# Nanobody mutations at the interface with a putative pterin-4-alpha-carbinolamine dehydratase

The target was a putative pterin-4-alpha-carbinolamine dehydratase from Chloroflexota, or possibly one domain of it. The site was a mostly helical surface on which hydrophobic side chains lay among polar and charged ones. The binder was a 116-residue nanobody (VHH). All structures and binding outcomes were computed predictions, and none was measured experimentally.

Target sequence: MTSSLSNMKCSACRRDSPHVSESEIADMKPSIPDWNLIDESSVPKLDKEFKFKDFETALIFTNAIGSLAEEQGHHPKITTEWGKVSVCWWTHKIRNLHKNDFIMAAKTDVLYTKLENS

Starting nanobody: EVQLVESGGGLVQAGGSLRLSCAASGSISDILLMGWYRQAPGKQRVVVASILRSDLKYYSNSVKGRFTISRDNAKNTVYLQMNSLKPEDTAVYYCWLLDSSLNFYWGQGTQVTVSS

The predicted pose of the binder on its target:
């Protein structure tokens, strides 16, 4: 039995916490295959766009991510528009990626799947 | 099986008040987020209010200052206190929630009718 990222809890992160290594990324990225690893102003981030049938459903998803973020103590950038939500995870304190970002990306995927199936 | 049960709807005169309740029946994990939306005849559904586990609250502009969302964790129940009701508040009100296992639950709705 393997542990999935989506079942893990975020851990405390300090300004001197190490960022994820290339090997850690290689280990975790397959669990979130549709997330784009991007670089924005020299800050690596995980980015994904989610599609919806209308603005109301997009707003429900946005609020669900917000609640998850508060629960885990780790927060994303969310852009909500009619029929889509863009979600971007990175760790502000280190201006880089932390394991928490991969955990939250995986949980975001679960939220989307569960909302679609509801 | 978890079910959401709304209650407290009914017919009320403009300017009156109603208190809606939404209780989760069955085994449910902790509630992370709970909310209300409404759908008037022939209209799209719209978000009314929501409350996070942290007690942070959101209200749509159309109900802000008139409606209050609150919760009772011991009863797994959320409330919507609706004051200063207007005919345009007439709708079916639905509750929904997200639990700590990331499951969504949807209520069946309760009718609120505000007569002039």
């Amino acid at each position: 039995m393997t542990s999935s990222l989506s079942n893990m809890k975020c851990s405390a992160c300090r300004r001197d916490s190490p960022h994820v290594s290339e090997s850690e990324i290689a280990d975790m990225k397959p669990s979130i295959p549709d997330w784009n690893l991007i670089d924005e102003s020299s800050v690596p981030k995980l980015d994904k766009e989610f599609k919806f049938k209308d603005f109301e459903t997009a707003l429900i998803f946005t609020n669900a991510i917000g609640s998850l973020a508060e629960e885990q103590g780790h927060h994303p950038k969310i852009t909500t528009e009619w029929g889509k939500v863009s979600v971007c995870w990175w760790t502000h304190k280190i201006r880089n990626l932390h394991k928490n970002d991969f955990i939250m990306a995986a949980k975001t995927d679960v939220l989307y799947t569960k909302l679609e199936n509801s | 099986e978890v079910q959401l049960v709304e209650s407290g709807g009914g017919l009320v005169q403009a300017g009156g008040s109603l208190r809606l309740s939404c209780a989760a029946s069955g085994s449910i994990s902790d509630i992370l987020l709970m909310g209300w939306y409404r759908q008037a005849p022939g209209k799209q559904r719209v978000v009314v209010a929501s409350i996070l586990r942290s007690d942070l609250k959101y209200y749509s502009n159309s109900v802000k200052g008139r409606f209050t969302i609150s919760r009772d964790n011991a009863k797994n129940t959320v409330y919507l206190q609706m004051n200063s009701l207007k005919p345009e508040d007439t709708a079916v009100y639905y509750c929904w929630l997200l639990d700590s296992s990331l499951n969504f639950y949807w209520g069946q709705g309760t009718q609120v009718t505000v007569s002039s």

Residues were numbered sequentially along each chain, without an antibody numbering scheme. In the starting model, CDR1 and CDR2 lay against target N63, S67, E70 and E71, while CDR3 reached from target I60 and A64 to V110, L111, K114 and L115. Each candidate carried mutations in the nanobody and was compared with the parent sequence, meaning the best design up to that point.

## Candidate 1: L52T

For the L52T variant, predicted affinity held steady. The CDR2 leucine had rested against target S67 and E70, whereas the smaller, more polar threonine only grazed S67. The leucine's packing therefore appeared dispensable, and the parent sequence was kept.

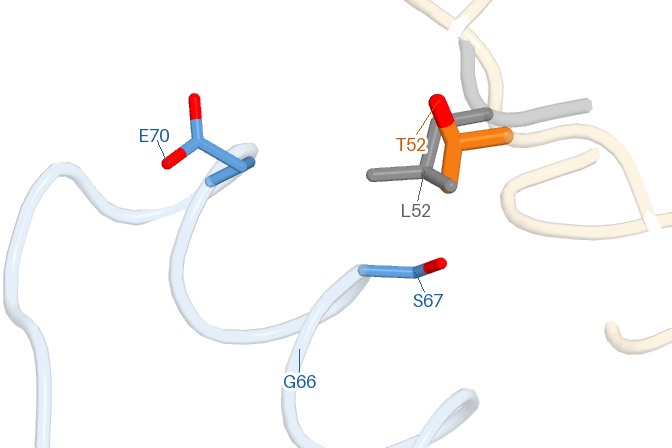
L52T near target G66, S67 and E70, with the old side chain in gray, the new one in orange and target residues in blue. The close-ups each come from a single predicted structure, whose polar contacts are dashed; the text counts only contacts that most of the models share.

## Candidate 2: D30R, L52T and Y58L

The binder bearing D30R, L52T and Y58L was predicted to engage the target more tightly than the parent sequence. Neither D30 in CDR1 nor Y58 in CDR2 had made a stable contact. Now R30 formed a salt bridge with target E71, T52 met target N63, and L58 settled against target L59 and I60, a natural pairing of aliphatic side chains.

The pose also shifted, bringing binder L32 and L102 onto target L68 and moving binder L33 from target N63 to A64, which binder L98 released. The gain could not be assigned to one mutation, and all three were carried forward.

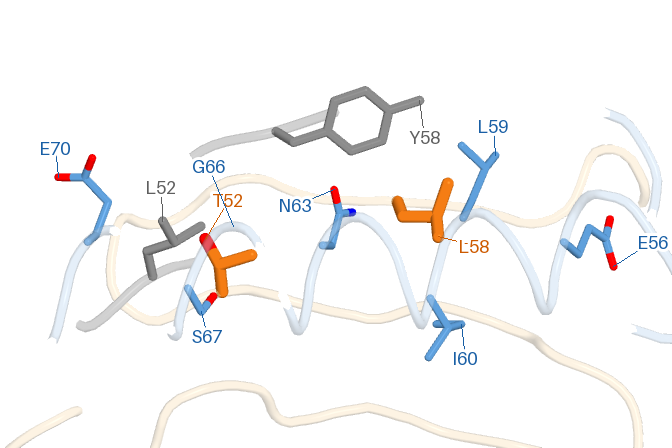
L52T and Y58L with target residues including L59, I60, N63 and S67.

## Candidate 3: R30Q, L102T and F104I

For R30Q, L102T and F104I, the computed call was worse binding. Neutral Q30 lost the salt bridge to target E71. In CDR3, T102 retained target L68 and made a backbone hydrogen bond to K114, but gave up the leucine's packing against K107 and V110. Binder I104 touched target K114 and L115 instead of L115 and S118. Reduced hydrophobic contact at position 102 was one plausible cause, although it was not isolated.

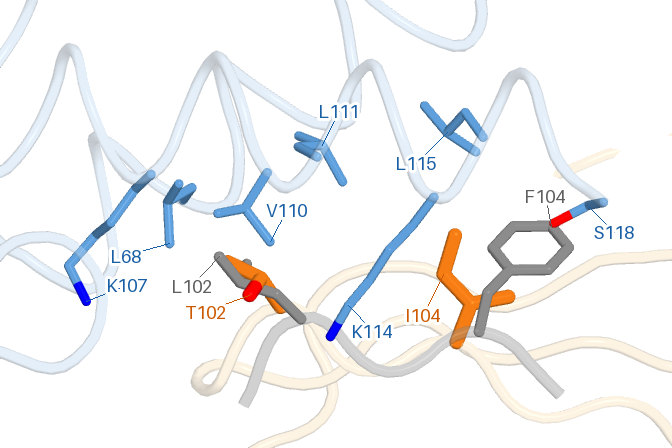
L102T and F104I with target L68, K107, V110, L111, K114, L115 and S118.

## Candidate 4: F104L

The verdict on F104L was improved predicted binding. This CDR3 position exchanged contact with target S118 for K114 while keeping L115, and the gain came despite the loss of a hydrogen bond from binder N103 to target K114. Leucine may have fitted better than an aromatic ring against target L115 and the aliphatic stem of K114. F104L joined the parent sequence.

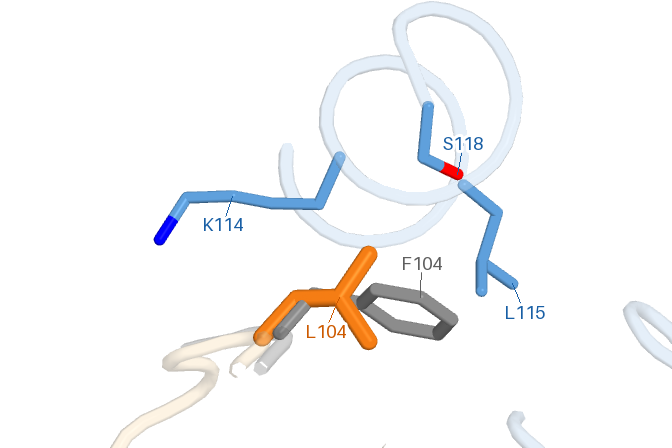
F104L beside target K114, L115 and S118.

## Candidate 5: T52L and L56I

With T52L and L56I in CDR2, the modelled association was far weaker than in the parent sequence. Position 52 still touched target N63, while position 56 lost its marginal contact with that residue. Elsewhere, binder L58 parted from target L59, and binder L104 from target L115. The altered side-chain shapes may have disturbed how the nanobody sat, but the local contacts did not explain so large a decline.

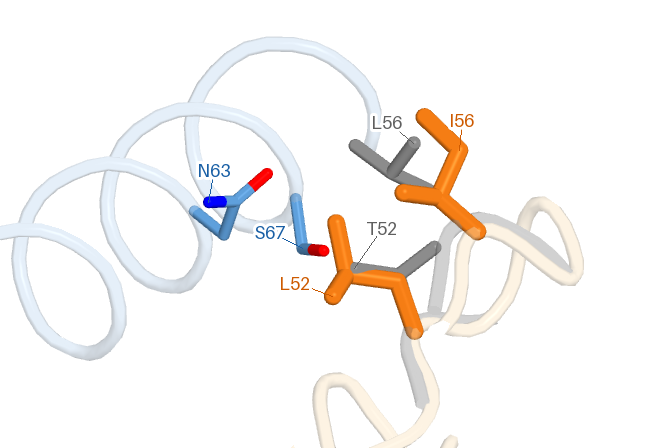
T52L and L56I near target N63 and S67.

## Candidate 6: L102K and L104F

For the variant with L102K and L104F, predicted affinity declined sharply, and no reliable pose emerged. Binder L102 had nestled among target L68, K107, V110 and L111, and binder L104 against target K114 and L115. Because F104 had supported a defined pose in candidate 2, the comparison implicated L102K. Lysine there would place a positive charge in a largely hydrophobic patch bordered by target lysines.

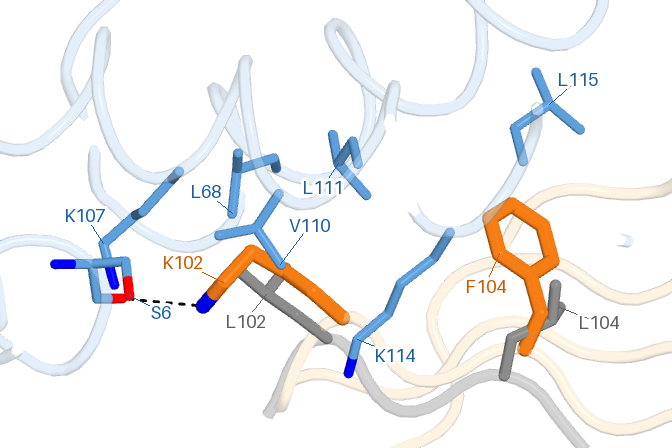
L102K and L104F with target residues including L68, K107, L111, K114 and L115.

## Candidate 7: L33I and T52S

The binder bearing L33I and T52S was expected to engage the target less tightly than the parent sequence. In CDR1, L33 had packed against target A64, but I33 only brushed N63 and A64. Binder S52, lacking threonine's methyl group, left target N63 for a faint contact with S67. Binder L56 gained packing against target N63, while binder L104 lost target L115. Looser packing overall was a likely explanation.

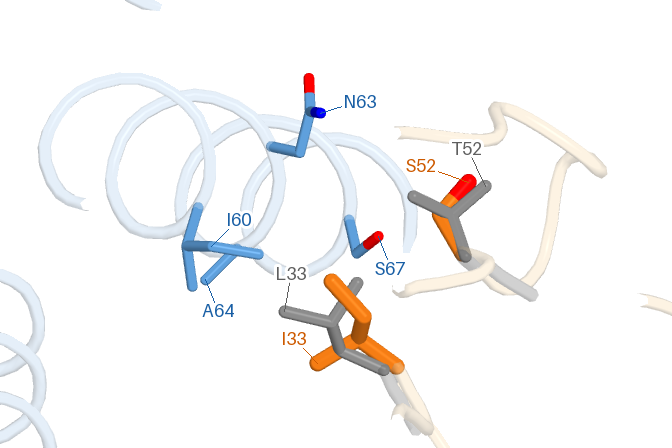
L33I and T52S near target I60, N63, A64 and S67.

## Candidate 8: L58M, L98Y and L102E

The computed call on L58M, L98Y and L102E was far worse binding. Binder M58 kept target L59 but traded I60 for N63, and Y98 in CDR3 preserved the leucine's contact with target L111. Binder E102 formed a salt bridge with target K107 but lost V110 and L111. Binder L32 also lost its backbone hydrogen bond to target S67 and its packing against L68. The new charge pair apparently could not offset these losses.

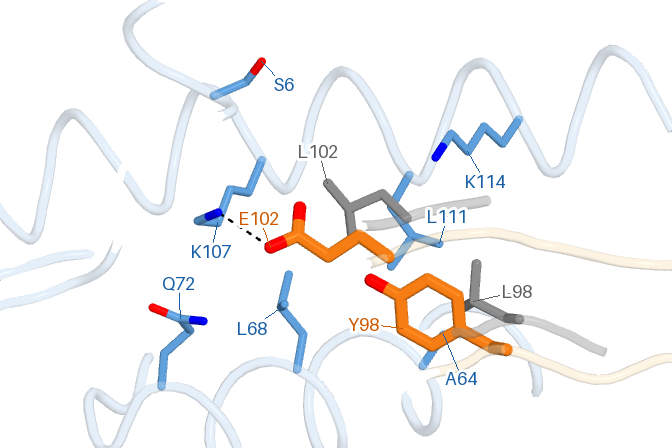
L102E and L98Y with target residues including L68, K107, L111 and K114.

## Candidate 9: L58E, L98I and L102Y

The verdict on L58E, L98I and L102Y was greatly reduced predicted binding. The replaced leucines had covered much of the target's hydrophobic surface, including L59, I60, L68, V110 and L111. The variant could not be placed with confidence, so its contacts were unknown. A charge at position 58 or a bulky ring at 102 could have been responsible, and an effect of L98I was not excluded.

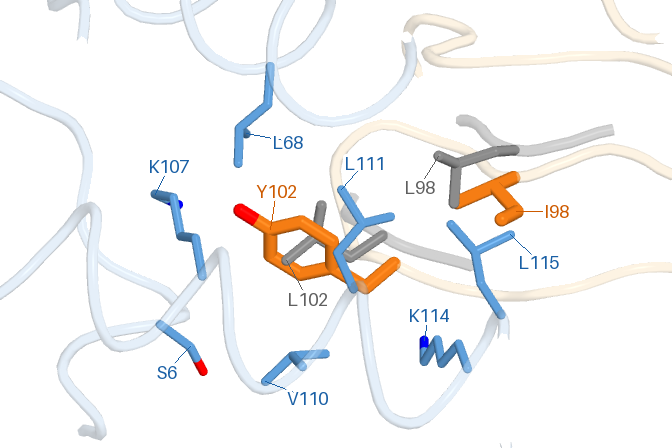
L102Y and L98I with target residues including L68, K107, V110 and L111.

## Candidate 10: R30D, L33I and L56D

With R30D, L33I and L56D, the modelled association was about as strong as in the parent sequence, which was retained. Binder D30 replaced the salt bridge to target E71 with a nearby like charge. Binder I33 maintained packing against target A64, D56 lost a slight contact with target N63, and L104 lost target L115. Tolerance of the charge reversal suggested that the salt bridge contributed little, perhaps because water screened it, although the other mutations might have compensated.

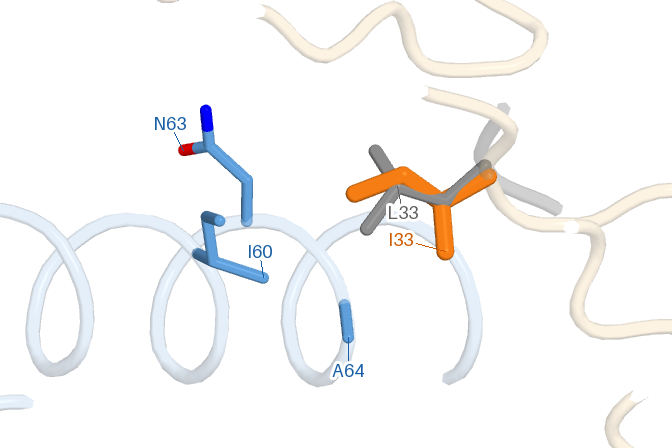
L33I beside target I60, N63 and A64.

## Candidate 11: T52D, R53Q and S100K

For the variant with T52D, R53Q and S100K, predicted affinity declined. Binder D52 lost the threonine's packing against target N63 and scarcely reached S67. Its neighbour Q53 formed a hydrogen bond to the backbone of target S67, which arginine had only grazed. In CDR3, K100 lay against target E71 as serine had, without forming a salt bridge. The loss at position 52 echoed candidate 7, but neither candidate isolated it.

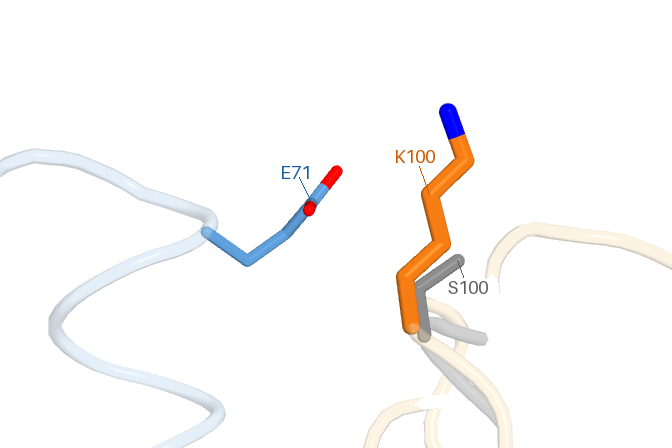
S100K beside target E71.

## Candidate 12: L32K, R53L and L58V

The binder bearing L32K, R53L and L58V was predicted to engage the target far less tightly than the parent sequence, and its pose was uncertain. In CDR1, L32 had packed against target S67, L68 and E71 and made a backbone hydrogen bond to S67. Binder R53 had been peripheral, whereas L58 had covered target L59 and I60. Either the charge at position 32 or the shorter side chain at 58 could have disrupted packing.

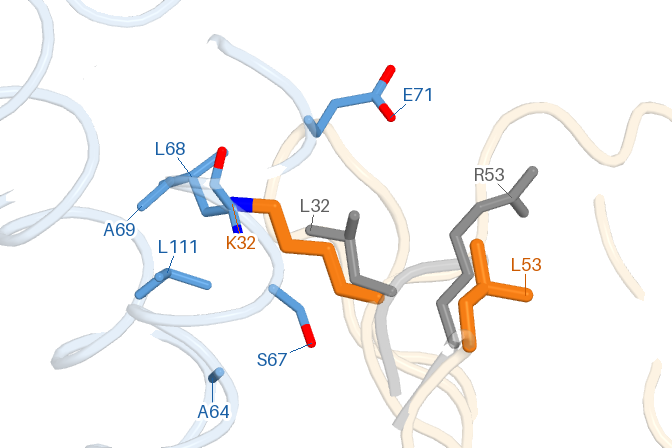
L32K and R53L, laid onto the parent sequence's pose, with target residues including S67, L68 and E71.

## Candidate 13: L32K

For L32K alone, the computed call was far worse binding, again without a dependable pose. This mutation was thus sufficient to produce a decline like that of candidate 12. Although target E71 offered an opposite charge nearby, the position appeared to need leucine's nonpolar packing against target S67 and L68.

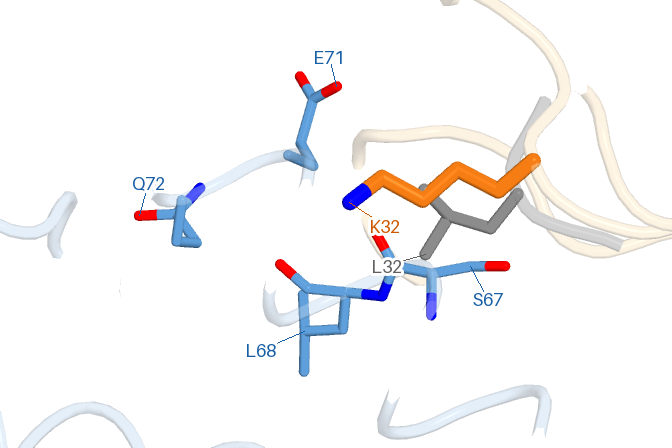
L32K, laid onto the parent sequence's pose, near target S67, L68, E71 and Q72.

## Candidate 14: R53S

The verdict on R53S was essentially unchanged predicted binding. Arginine and serine both made only glancing contact with target S67, suggesting that this CDR2 position needed neither length nor charge in this pose. The mutation was not carried forward.

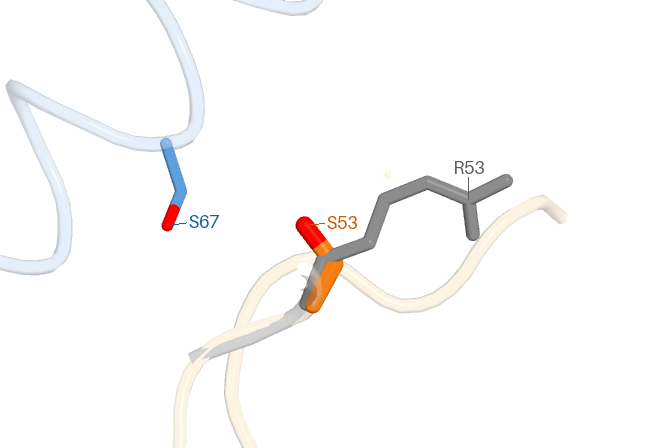
R53S beside target S67.

## Candidate 15: L33M and S100A

With L33M and S100A, the modelled association was stronger than in the parent sequence. Where L33 had rested against target A64, M33 extended across I60, N63 and A64. Binder A100 kept the serine's contact with target E71, and framework Q44 gained a hydrogen bond to target K53. The flexible, unbranched methionine may have followed the helix surface more closely, although its effect was not separated from that of S100A. Both mutations entered the parent sequence.

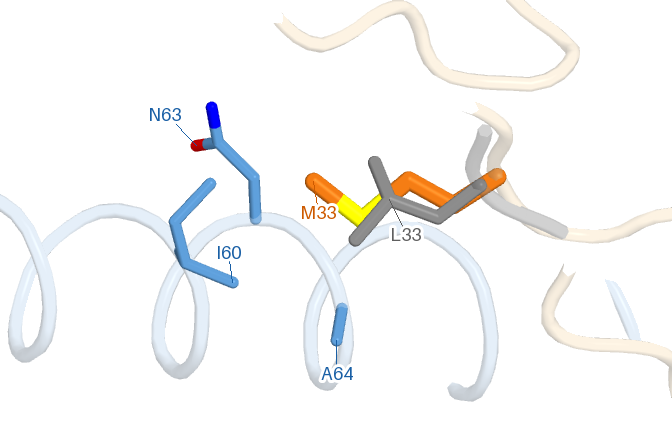
L33M beside target I60, N63 and A64.

## Candidate 16: R30F and L102F

For the variant with R30F and L102F, predicted affinity declined steeply. Binder F30 still touched target E71 but could not form the salt bridge. Binder F102 added packing against target L111 and K114 but lost the backbone hydrogen bond to K114. Contacts from binder L32 to target E71 and from binder Q44 to target K53 also disappeared. The larger ring at position 102 may have displaced neighbouring parts of the interface, though R30F could have contributed.

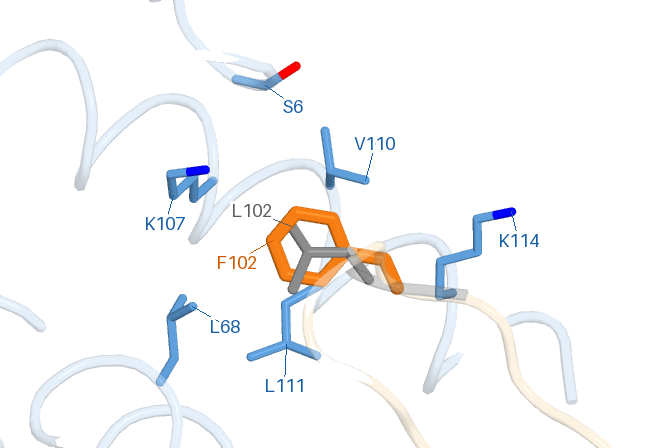
L102F with target residues including L68, K107, V110, L111 and K114.

## Final design and target preferences

Candidate 15 was the best design overall, carrying D30R, L33M, L52T, Y58L, S100A and F104L. It was predicted to bind far better than the starting nanobody, and its interface was modelled with confidence.

Final nanobody: EVQLVESGGGLVQAGGSLRLSCAASGSISRILMMGWYRQAPGKQRVVVASITRSDLKLYSNSVKGRFTISRDNAKNTVYLQMNSLKPEDTAVYYCWLLDASLNLYWGQGTQVTVSS

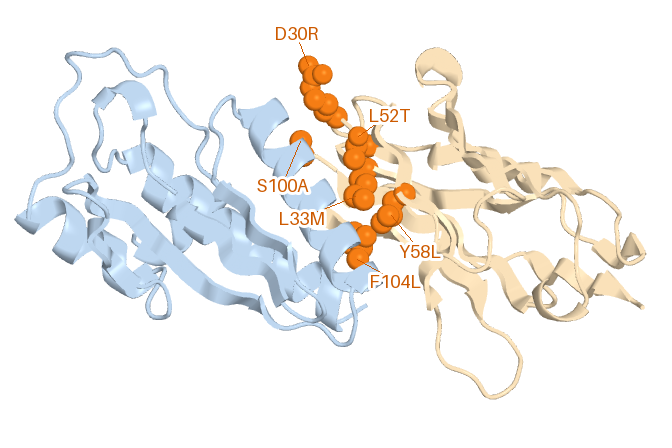
The final complex, with the target in pale blue, the nanobody in pale orange and side chains that differ from the start as orange spheres.

The predictions favored aliphatic side chains along the target's helices. The clearest cases were binder L32, against target S67, L68 and E71, and binder L102, against target L68, K107 and V110. Both also made backbone hydrogen bonds. Leucine was preferred to phenylalanine at binder position 104, beside target K114 and L115. Binder M33, T52 and L58 covered the target from L59 to A64, although their support came from combined mutations. Binder position 53 tolerated serine, and the salt bridge from position 30 appeared optional.

The predictions argued against lysine at binder positions 32 and 102. Every candidate that replaced L102, whether with a charged, polar or aromatic residue, fared worse, though each carried other mutations as well. Overall, the models favored preserving close-fitting hydrophobic contacts over exchanging them for greater bulk or a possible salt bridge.